The binder covers a largely hydrophobic surface formed by the N-terminal helix and neighbouring strands and loops of an extracellular serine-rich protein from Ceratocystis. It is a 76-residue minibinder with three helices. All structures and binding outcomes here come from computation, and none has been measured.

Target sequence: MQFALTTLLAATAVLAAPSKTTGNSPSLVRREASTHTVVVSDEKFLPRRTEAEIGDSVLFVFLKGKHAVLESTYNSPCAYLEGGFSSGTLDIKNPAEAESFYIEIMDNEPIWFYNGAEKRCHEKGIVGAINSPESSEKSVGKLEKAAKQKSITQSINFSVGVTWV

Starting binder sequence: MSLEEYLEKNFEAYKKVLRAAYKVYYEYKNNGDSDEDYEDFGEIVGDYLEEMLEYMRENYPERAEEFLEELKEELQ

A model of the two together, with the target as the first chain:
């Protein structure tokens, strides 16, 4: 487990040392759109919460297994938001066979989503958020707890609202 | 698909997944000292990363090391 992380860290850790380099160009005030990555696993989204600005993209990259990334509302985790984005359901035998997809961020409103494959949402609480508040009223942590109170994970077998790469 | 095409597609796909995983790892590491997030990352993706890296080094050792150097520069 940590061996793979340690091995690559030996190749990159010195250069990724804690000195944080700003990504902004000091000579220009224009901002280039960023791509934020979410790894889709059978245990959780990594990270569960992403902060993104308007014009950014969020890229979902799949590990092995059955997965779906489906938009929900905060109040109805594990249930597909009609008209929201959907990857459809994927059964990834080899990560090399899976395409990734991204969505573009068009406003600052929170986006809530879940893994809609099998029982991943209601049994494992596999949920995530983009631009969620970090307040006590709405959070990805509370979304996860609510998801685990559900009895069903709604799955969708069609893809909509995403761009495959 | 020829065997050569299959092996090449696998290598390129593994590069994408490894890059994604290490970008997420770097962000967790840089955003704080939450050992729980760091531990969870390693437990969830570590075996997959090991498998992918072994594949790359076994089949394309020189290109694998070139990729690791590229990734090292990207994470600066």
């Amino acid at each position: 487990m940590q061996f793979a992380l340690t091995t690559l860290l030996a190749a990159t850790a010195v250069l990724a040392a804690p000195s944080k380099t700003t990504g902004n160009s000091p000579s220009l005030v224009r901002r280039e759109a960023s791509t934020h990555t979410v790894v889709v696993s059978d245990e959780k989204f990594l990270p569960r919460r992403t902060e993104a600005e308007i014009g950014d993209s969020v890229l979902f990259v799949f590990l092995k297994g059955k997965h779906a990334v489906l938009e929900s509302t905060y109040n109805s985790p594990c249930a597909y938001l009609e008209g929201g984005f959907s990857s459809g359901t994927l059964d990834i035998k080899n990560p090399a066979e899976a395409e990734s997809f991204y969505i573009e961020i068009m406003d600052n409103e929170p986006i809530w989503f879940y893994n809609g494959a099998e029982k991943r949402c209601h049994e494992k609480g596999i949920v995530g958020a983009i631009n969620s508040p970090e307040s006590s009223e709405k959070s990805v942590g509370k979304l996860e707890k609510a998801a685990k109170q559900k009895s069903i994970t709604q799955s969708i077998n069609f893809s909509v609202g995403v761009t495959w790469v | 698909m020829s065997l050569e095409e299959y092996l090449e597609k696998n290598f390129e796909a593994y590069k994408k997944v490894l890059r994604a995983a290490y970008k997420v790892y770097y962000e967790y590491k840089n955003n704080g000292d939450s050992d729980e997030d760091y531990e969870d990352f390693g437990e969830i993706v570590g075996d997959y990363l090991e498998e992918m890296l072994e594949y790359m080094r076994e089949n394309y050792p020189e290109r694998a090391e070139e990729f690791l150097e590229e990734l090292k520069e990207e994470l600066q």

Each trial makes one mutation in the baseline, the best design so far. Mutations always refer to binder residues.

## Trial 1

Problem: Y48, in the binder's second helix, rests against target L63 and K64. What does Y48N do?

Solution: It is expected to hurt, and Y48 stays. The complex cannot be modelled reliably, perhaps because asparagine is too short to reach those two residues.

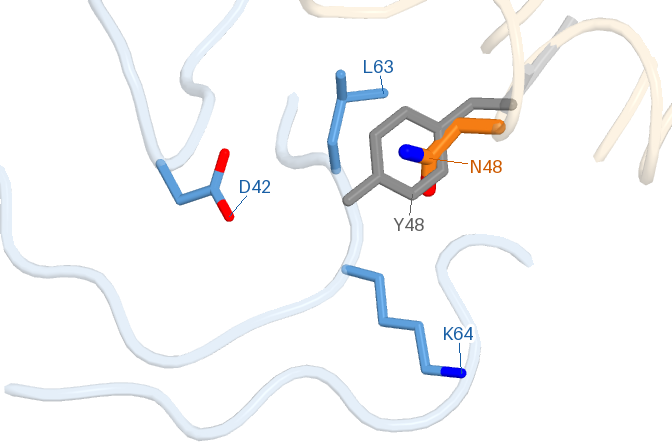
Y48N near target D42, L63 and K64, with the old side chain gray, the new one orange and target residues blue. Throughout, dashed lines are the polar contacts of just the one model drawn; a bond that most other predictions lack is treated as absent in the text.

## Trial 2

Problem: F41, in the same helix, sits against target L5 and L46. Can methionine stand in, as F41M?

Solution: The predicted loss is large, so F41 remains. No dependable binding mode emerges. Methionine is also hydrophobic, but its flexible chain probably bridges the two leucines less well than a broad, rigid ring.

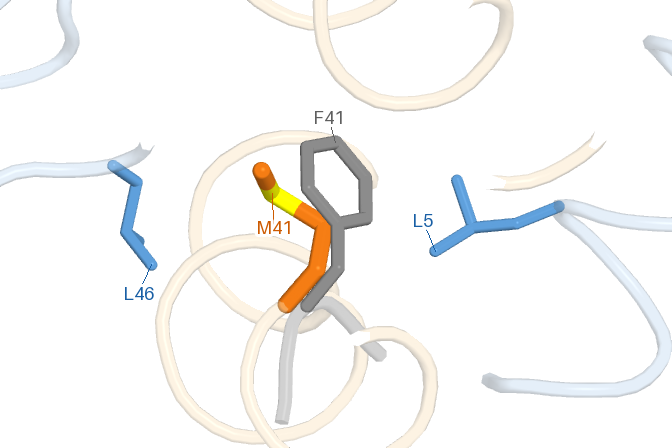
F41M with target L5 and L46.

## Trial 3

Problem: E50, also in helix 2, contacts target A4. How does E50V fare?

Solution: It is computed to be unfavorable and is dropped. Valine still meets A4, while binder D37 gains a backbone hydrogen bond with target R48, and binder E39 gains a hydrogen bond and salt bridge with target K44. These contacts do not explain the loss, though valine's modest helix propensity may contribute.

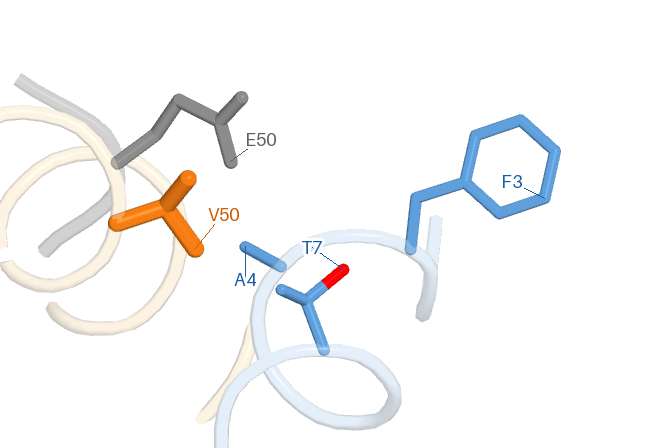
E50V beside target F3, A4 and T7.

## Trial 4

Problem: A20, in the first helix, lies against target V61. What follows from A20Q?

Solution: The mutation is predicted to diminish binding sharply, and alanine is kept. The binder's placement becomes uncertain. A long polar side chain plausibly crowds a hydrophobic spot that suits a methyl group.

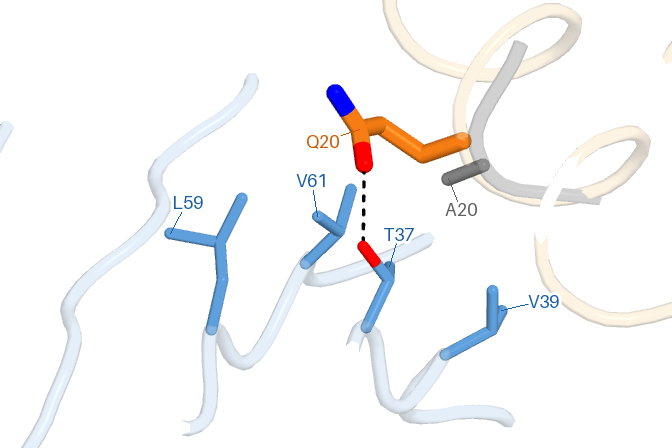
A20Q with target T37, V39, L59 and V61.

## Trial 5

Problem: K72, in the third helix, only grazes target A11. What is the effect of K72L?

Solution: The result is a predicted loss, leaving the baseline unchanged. The variant has no well-defined position on the target. So faint an original contact offers little explanation.

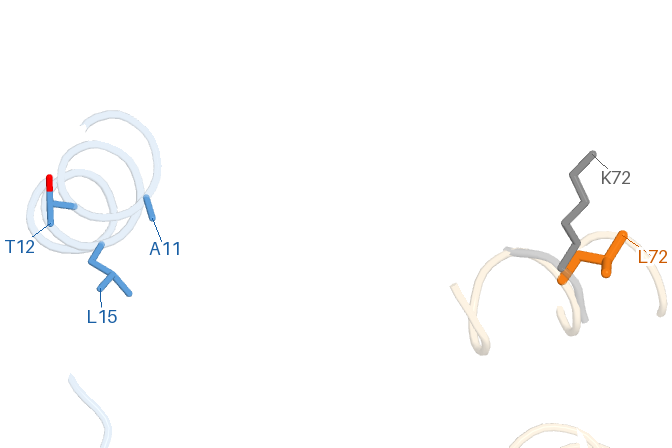
K72L near target A11, T12 and L15.

## Trial 6

Problem: F41P puts proline in place of the ring that spans target L5 and L46. What happens?

Solution: This is expected to hurt badly and is discarded. No trustworthy complex results. Like methionine, proline lacks the aromatic ring, and it may also distort helix 2 because it cannot donate a backbone hydrogen bond.

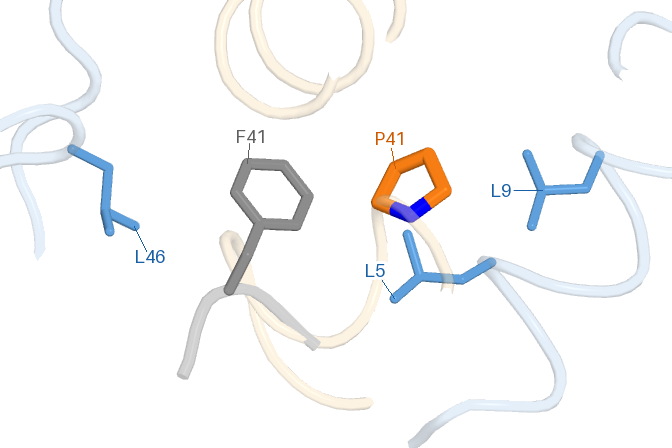
F41P laid onto the earlier design's pose, with target L5, L9 and L46.

## Trial 7

Problem: Y48E replaces the tyrosine touching target L63 and K64 with an acidic residue. How does it compare?

Solution: It is expected to help, and E48 enters the baseline. Glutamate keeps both contacts and adds a hydrogen bond to the backbone of K64. It is one carbon longer than asparagine, which may supply the necessary reach, and its charge could suit the neighbouring lysine.

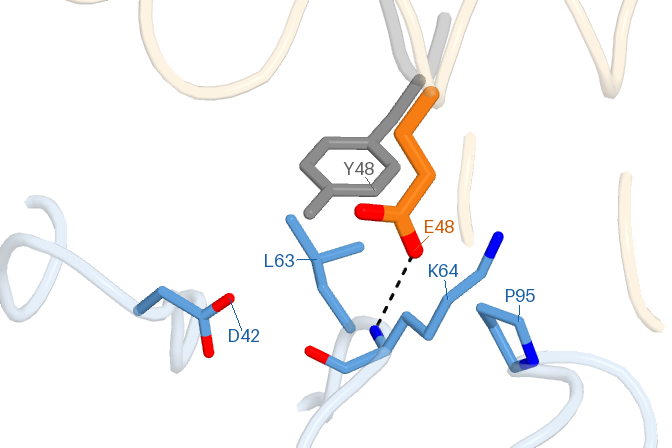
Y48E among target D42, L63, K64 and P95.

## Trial 8

Problem: A13, in helix 1, presses against target A96. What does A13V bring?

Solution: It brings a large predicted loss and is not adopted. The model cannot place the binder with confidence. Valine's two extra methyl groups probably do not fit where the helix passes close to the target.

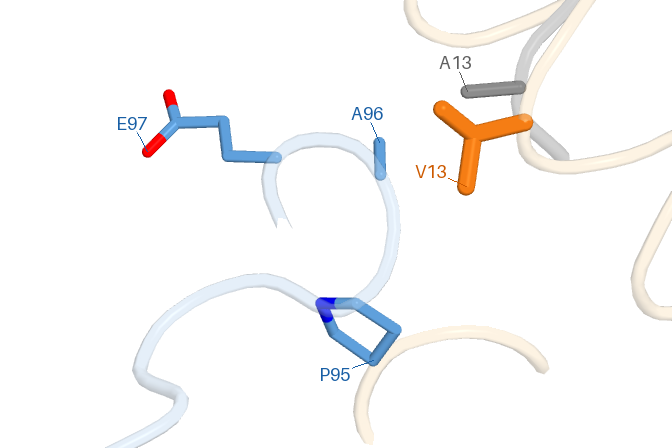
A13V laid onto the earlier design's pose, with target P95, A96 and E97.

## Trial 9

Problem: L68, in helix 3, brushes target L8 in this baseline. Does shortening it through L68A matter?

Solution: Predicted binding is essentially unchanged, and the baseline keeps L68. Alanine makes no persistent target contact, suggesting that the leucine's light touch contributes little.

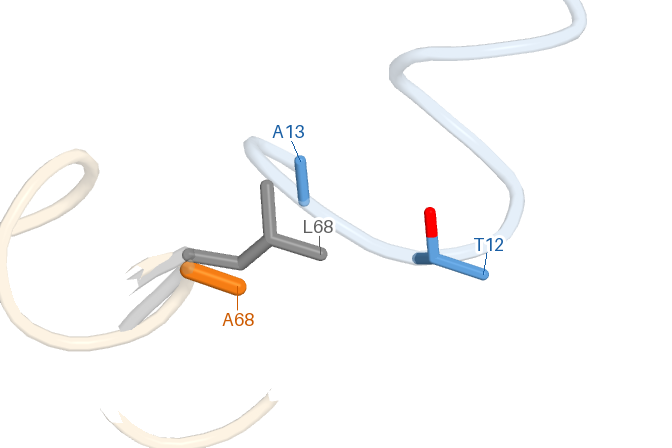
L68A with target T12 and A13, the old binder laid onto the new pose.

## Trial 10

Problem: A13G removes the binder methyl group that meets target A96. What is the outcome?

Solution: It is predicted to boost binding greatly, and G13 joins E48 in the baseline. Glycine only skims A96, but binder V17 now rests on target P95. Together with the valine result, this suggests that less bulk lets the helix settle closer, outweighing glycine's usual cost to helix stability.

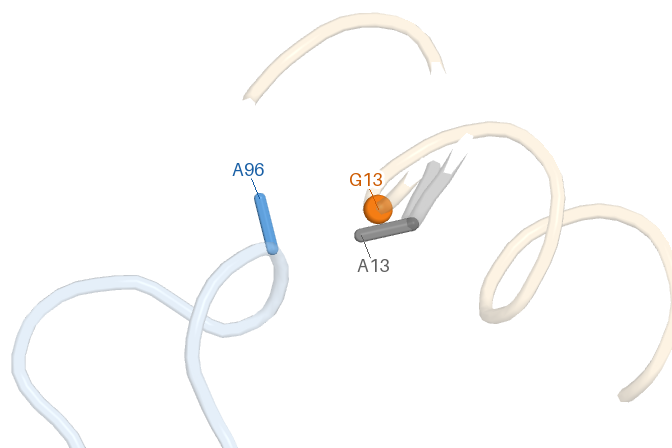
A13G opposite target A96.

## Trial 11

Problem: Y22, in helix 1, leans on target L5 and L8. How does Y22T perform?

Solution: The mutation is computed to be neutral and is not carried forward. Threonine retains just a faint contact with L8, while binder L49 picks up target L5, possibly compensating for the missing ring.

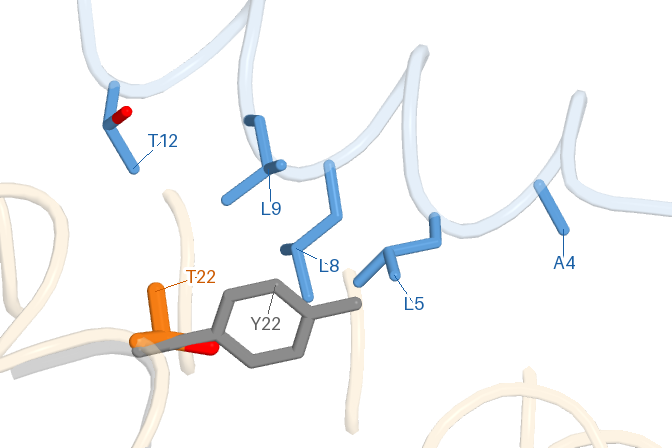
Y22T with target A4, L5, L8, L9 and T12.

## Trial 12

Problem: K16, in helix 1, has no lasting contact with the target. What does K16N change?

Solution: Neither a gain nor a loss is predicted, so lysine stays. Asparagine is likewise unengaged, and binder Q76 loses its contact with target L15. Neither that contact nor the positive charge seems essential.

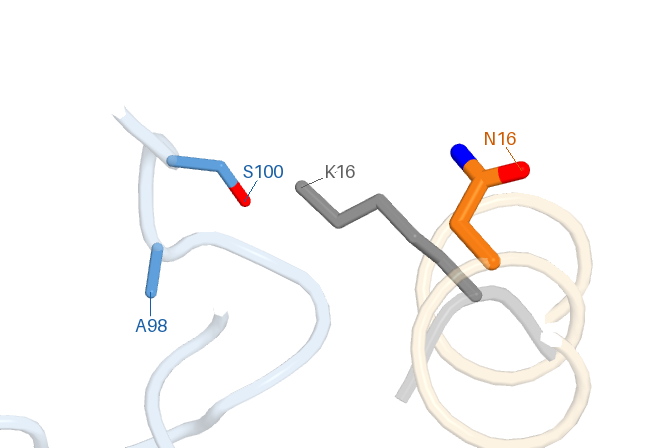
K16N near target A98 and S100.

## Trial 13

Problem: V24, in helix 1, nestles against target T37 and L46. What comes of V24W?

Solution: It is computed to be strongly unfavorable, and valine is retained. No convincing bound arrangement is found. Tryptophan is probably too large for this site, even though it is hydrophobic.

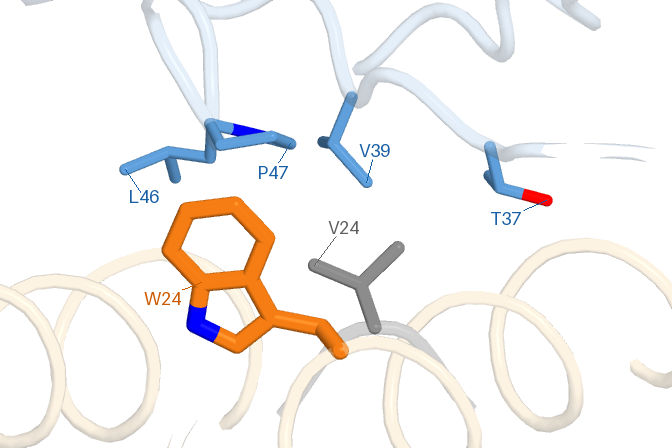
V24W among target T37, V39, L46 and P47.

## Trial 14

Problem: The next binder residue, Y25, lies on target L9. How does Y25L fare?

Solution: It is expected to make little difference, and the baseline stands. Leucine holds no consistent target contact, which suggests that the tyrosine's contact with L9 is dispensable.

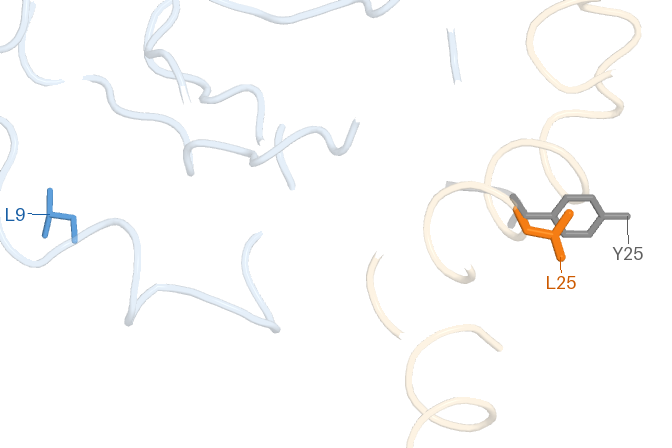
Y25L beside target L9.

## Trial 15

Problem: Y25K swaps that same ring beside target L9 for a positive charge. What results?

Solution: Predicted binding stays about level, and Y25 is kept. Lysine finds no regular partner, and the binder shifts: its V24 gains target V39, while its Y22 and Q76 lose target L8 and L15. As with leucine, the interface seems able to manage without this ring.

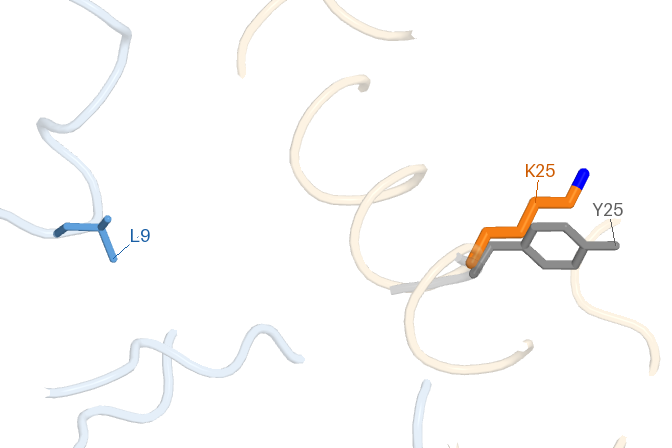
Y25K beside target L9.

## Trial 16

Problem: E74, near the end of helix 3, makes a glancing contact with target K20. What does E74G do?

Solution: A large loss is predicted, and E74 remains. Glycine has no stable target contact, and the binder moves, its V24 gaining target P47 and its Q76 losing target L15. These small changes hardly explain the outcome. Glycine may loosen the helix, or the lost charge may matter.

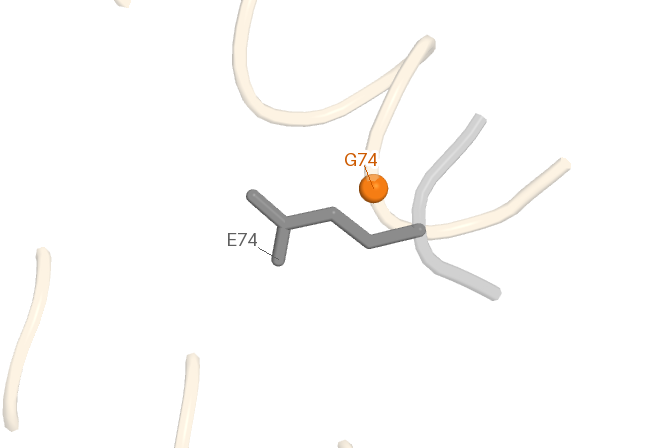
E74G with the old binder laid onto the new pose and no target residue close enough to draw.

## Trial 17

Problem: E39, in the loop before helix 2, makes no sustained target contact in the baseline. What is the effect of E39M?

Solution: The computed effect is negligible, so glutamate is retained. Methionine does not engage the target either, although binder L68 gains contact with target L8. A hydrophobic side chain presumably adds little without a surface to cover.

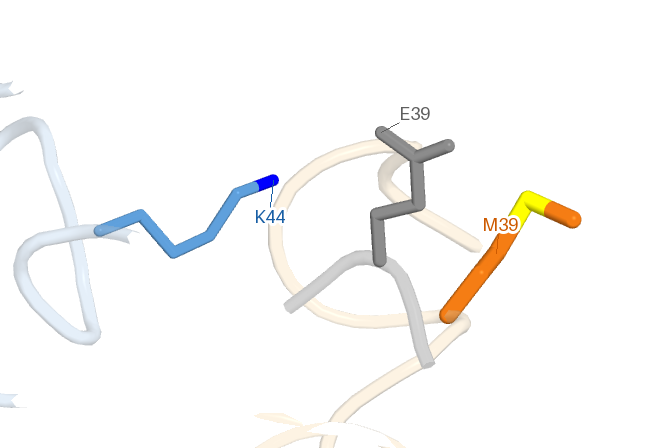
E39M near target K44.

## Trial 18

Problem: E73, in helix 3, has no steady partner on the target. How does E73N compare?

Solution: It is expected neither to help nor to hurt, and it is left out. Asparagine also stays clear of the target, so this is probably a tolerant surface position.

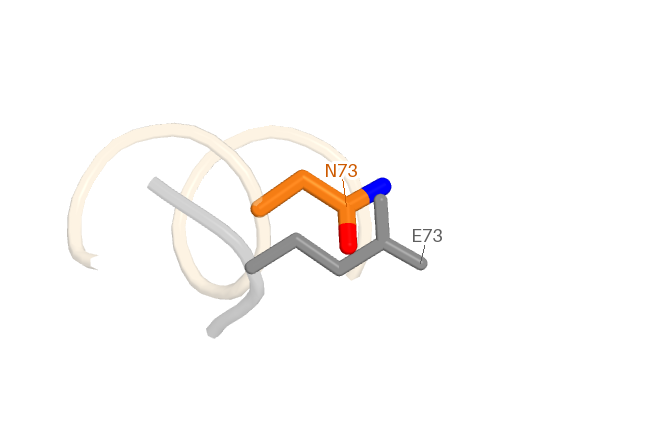
E73N, with no target residue close enough to draw.

## The resulting design

The best design comes from trial 10 and carries Y48E and A13G. Its predicted binding is far better than the starting design's, and its interface is modelled with confidence.

Final binder sequence: MSLEEYLEKNFEGYKKVLRAAYKVYYEYKNNGDSDEDYEDFGEIVGDELEEMLEYMRENYPERAEEFLEELKEELQ

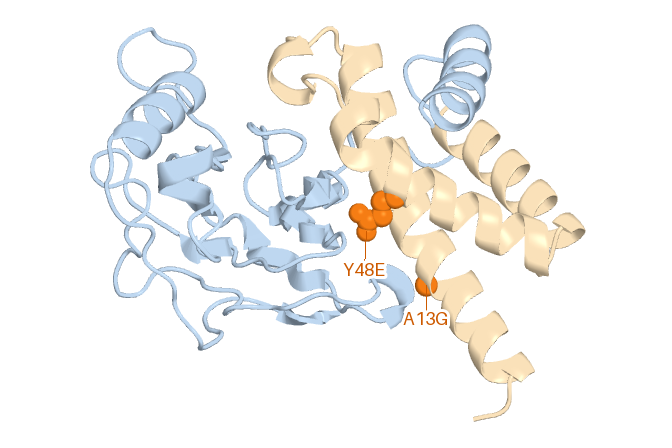
The final complex, with the target pale blue, the binder pale orange and the side chains that differ from the start as orange spheres.

## What this target wants

The predictions favor a close fit along helix 1: glycine at binder position 13 opposite target A96, a small alanine at 20 against target V61, and a compact valine at 24 against target T37 and L46. On helix 2, they favor an aromatic ring at 41 between target L5 and L46, and glutamate at 48 to contact target L63 and hydrogen-bond to the K64 backbone.

Other final contacts were not tested by mutation. Binder N10 and Y14 hydrogen-bond to target N94, binder V17 and M52 meet target P95, binder I44 covers target E43, K44 and L46, and binder D37 forms a salt bridge with target R48.

Binder positions 16, 22, 25, 39, 68 and 73 appear to tolerate the substitutions tried. The predictions argue against added bulk at 13, 20 or 24, methionine or proline at 41, and asparagine at 48. They also favor keeping E50, K72 and E74, for reasons the contacts leave unclear.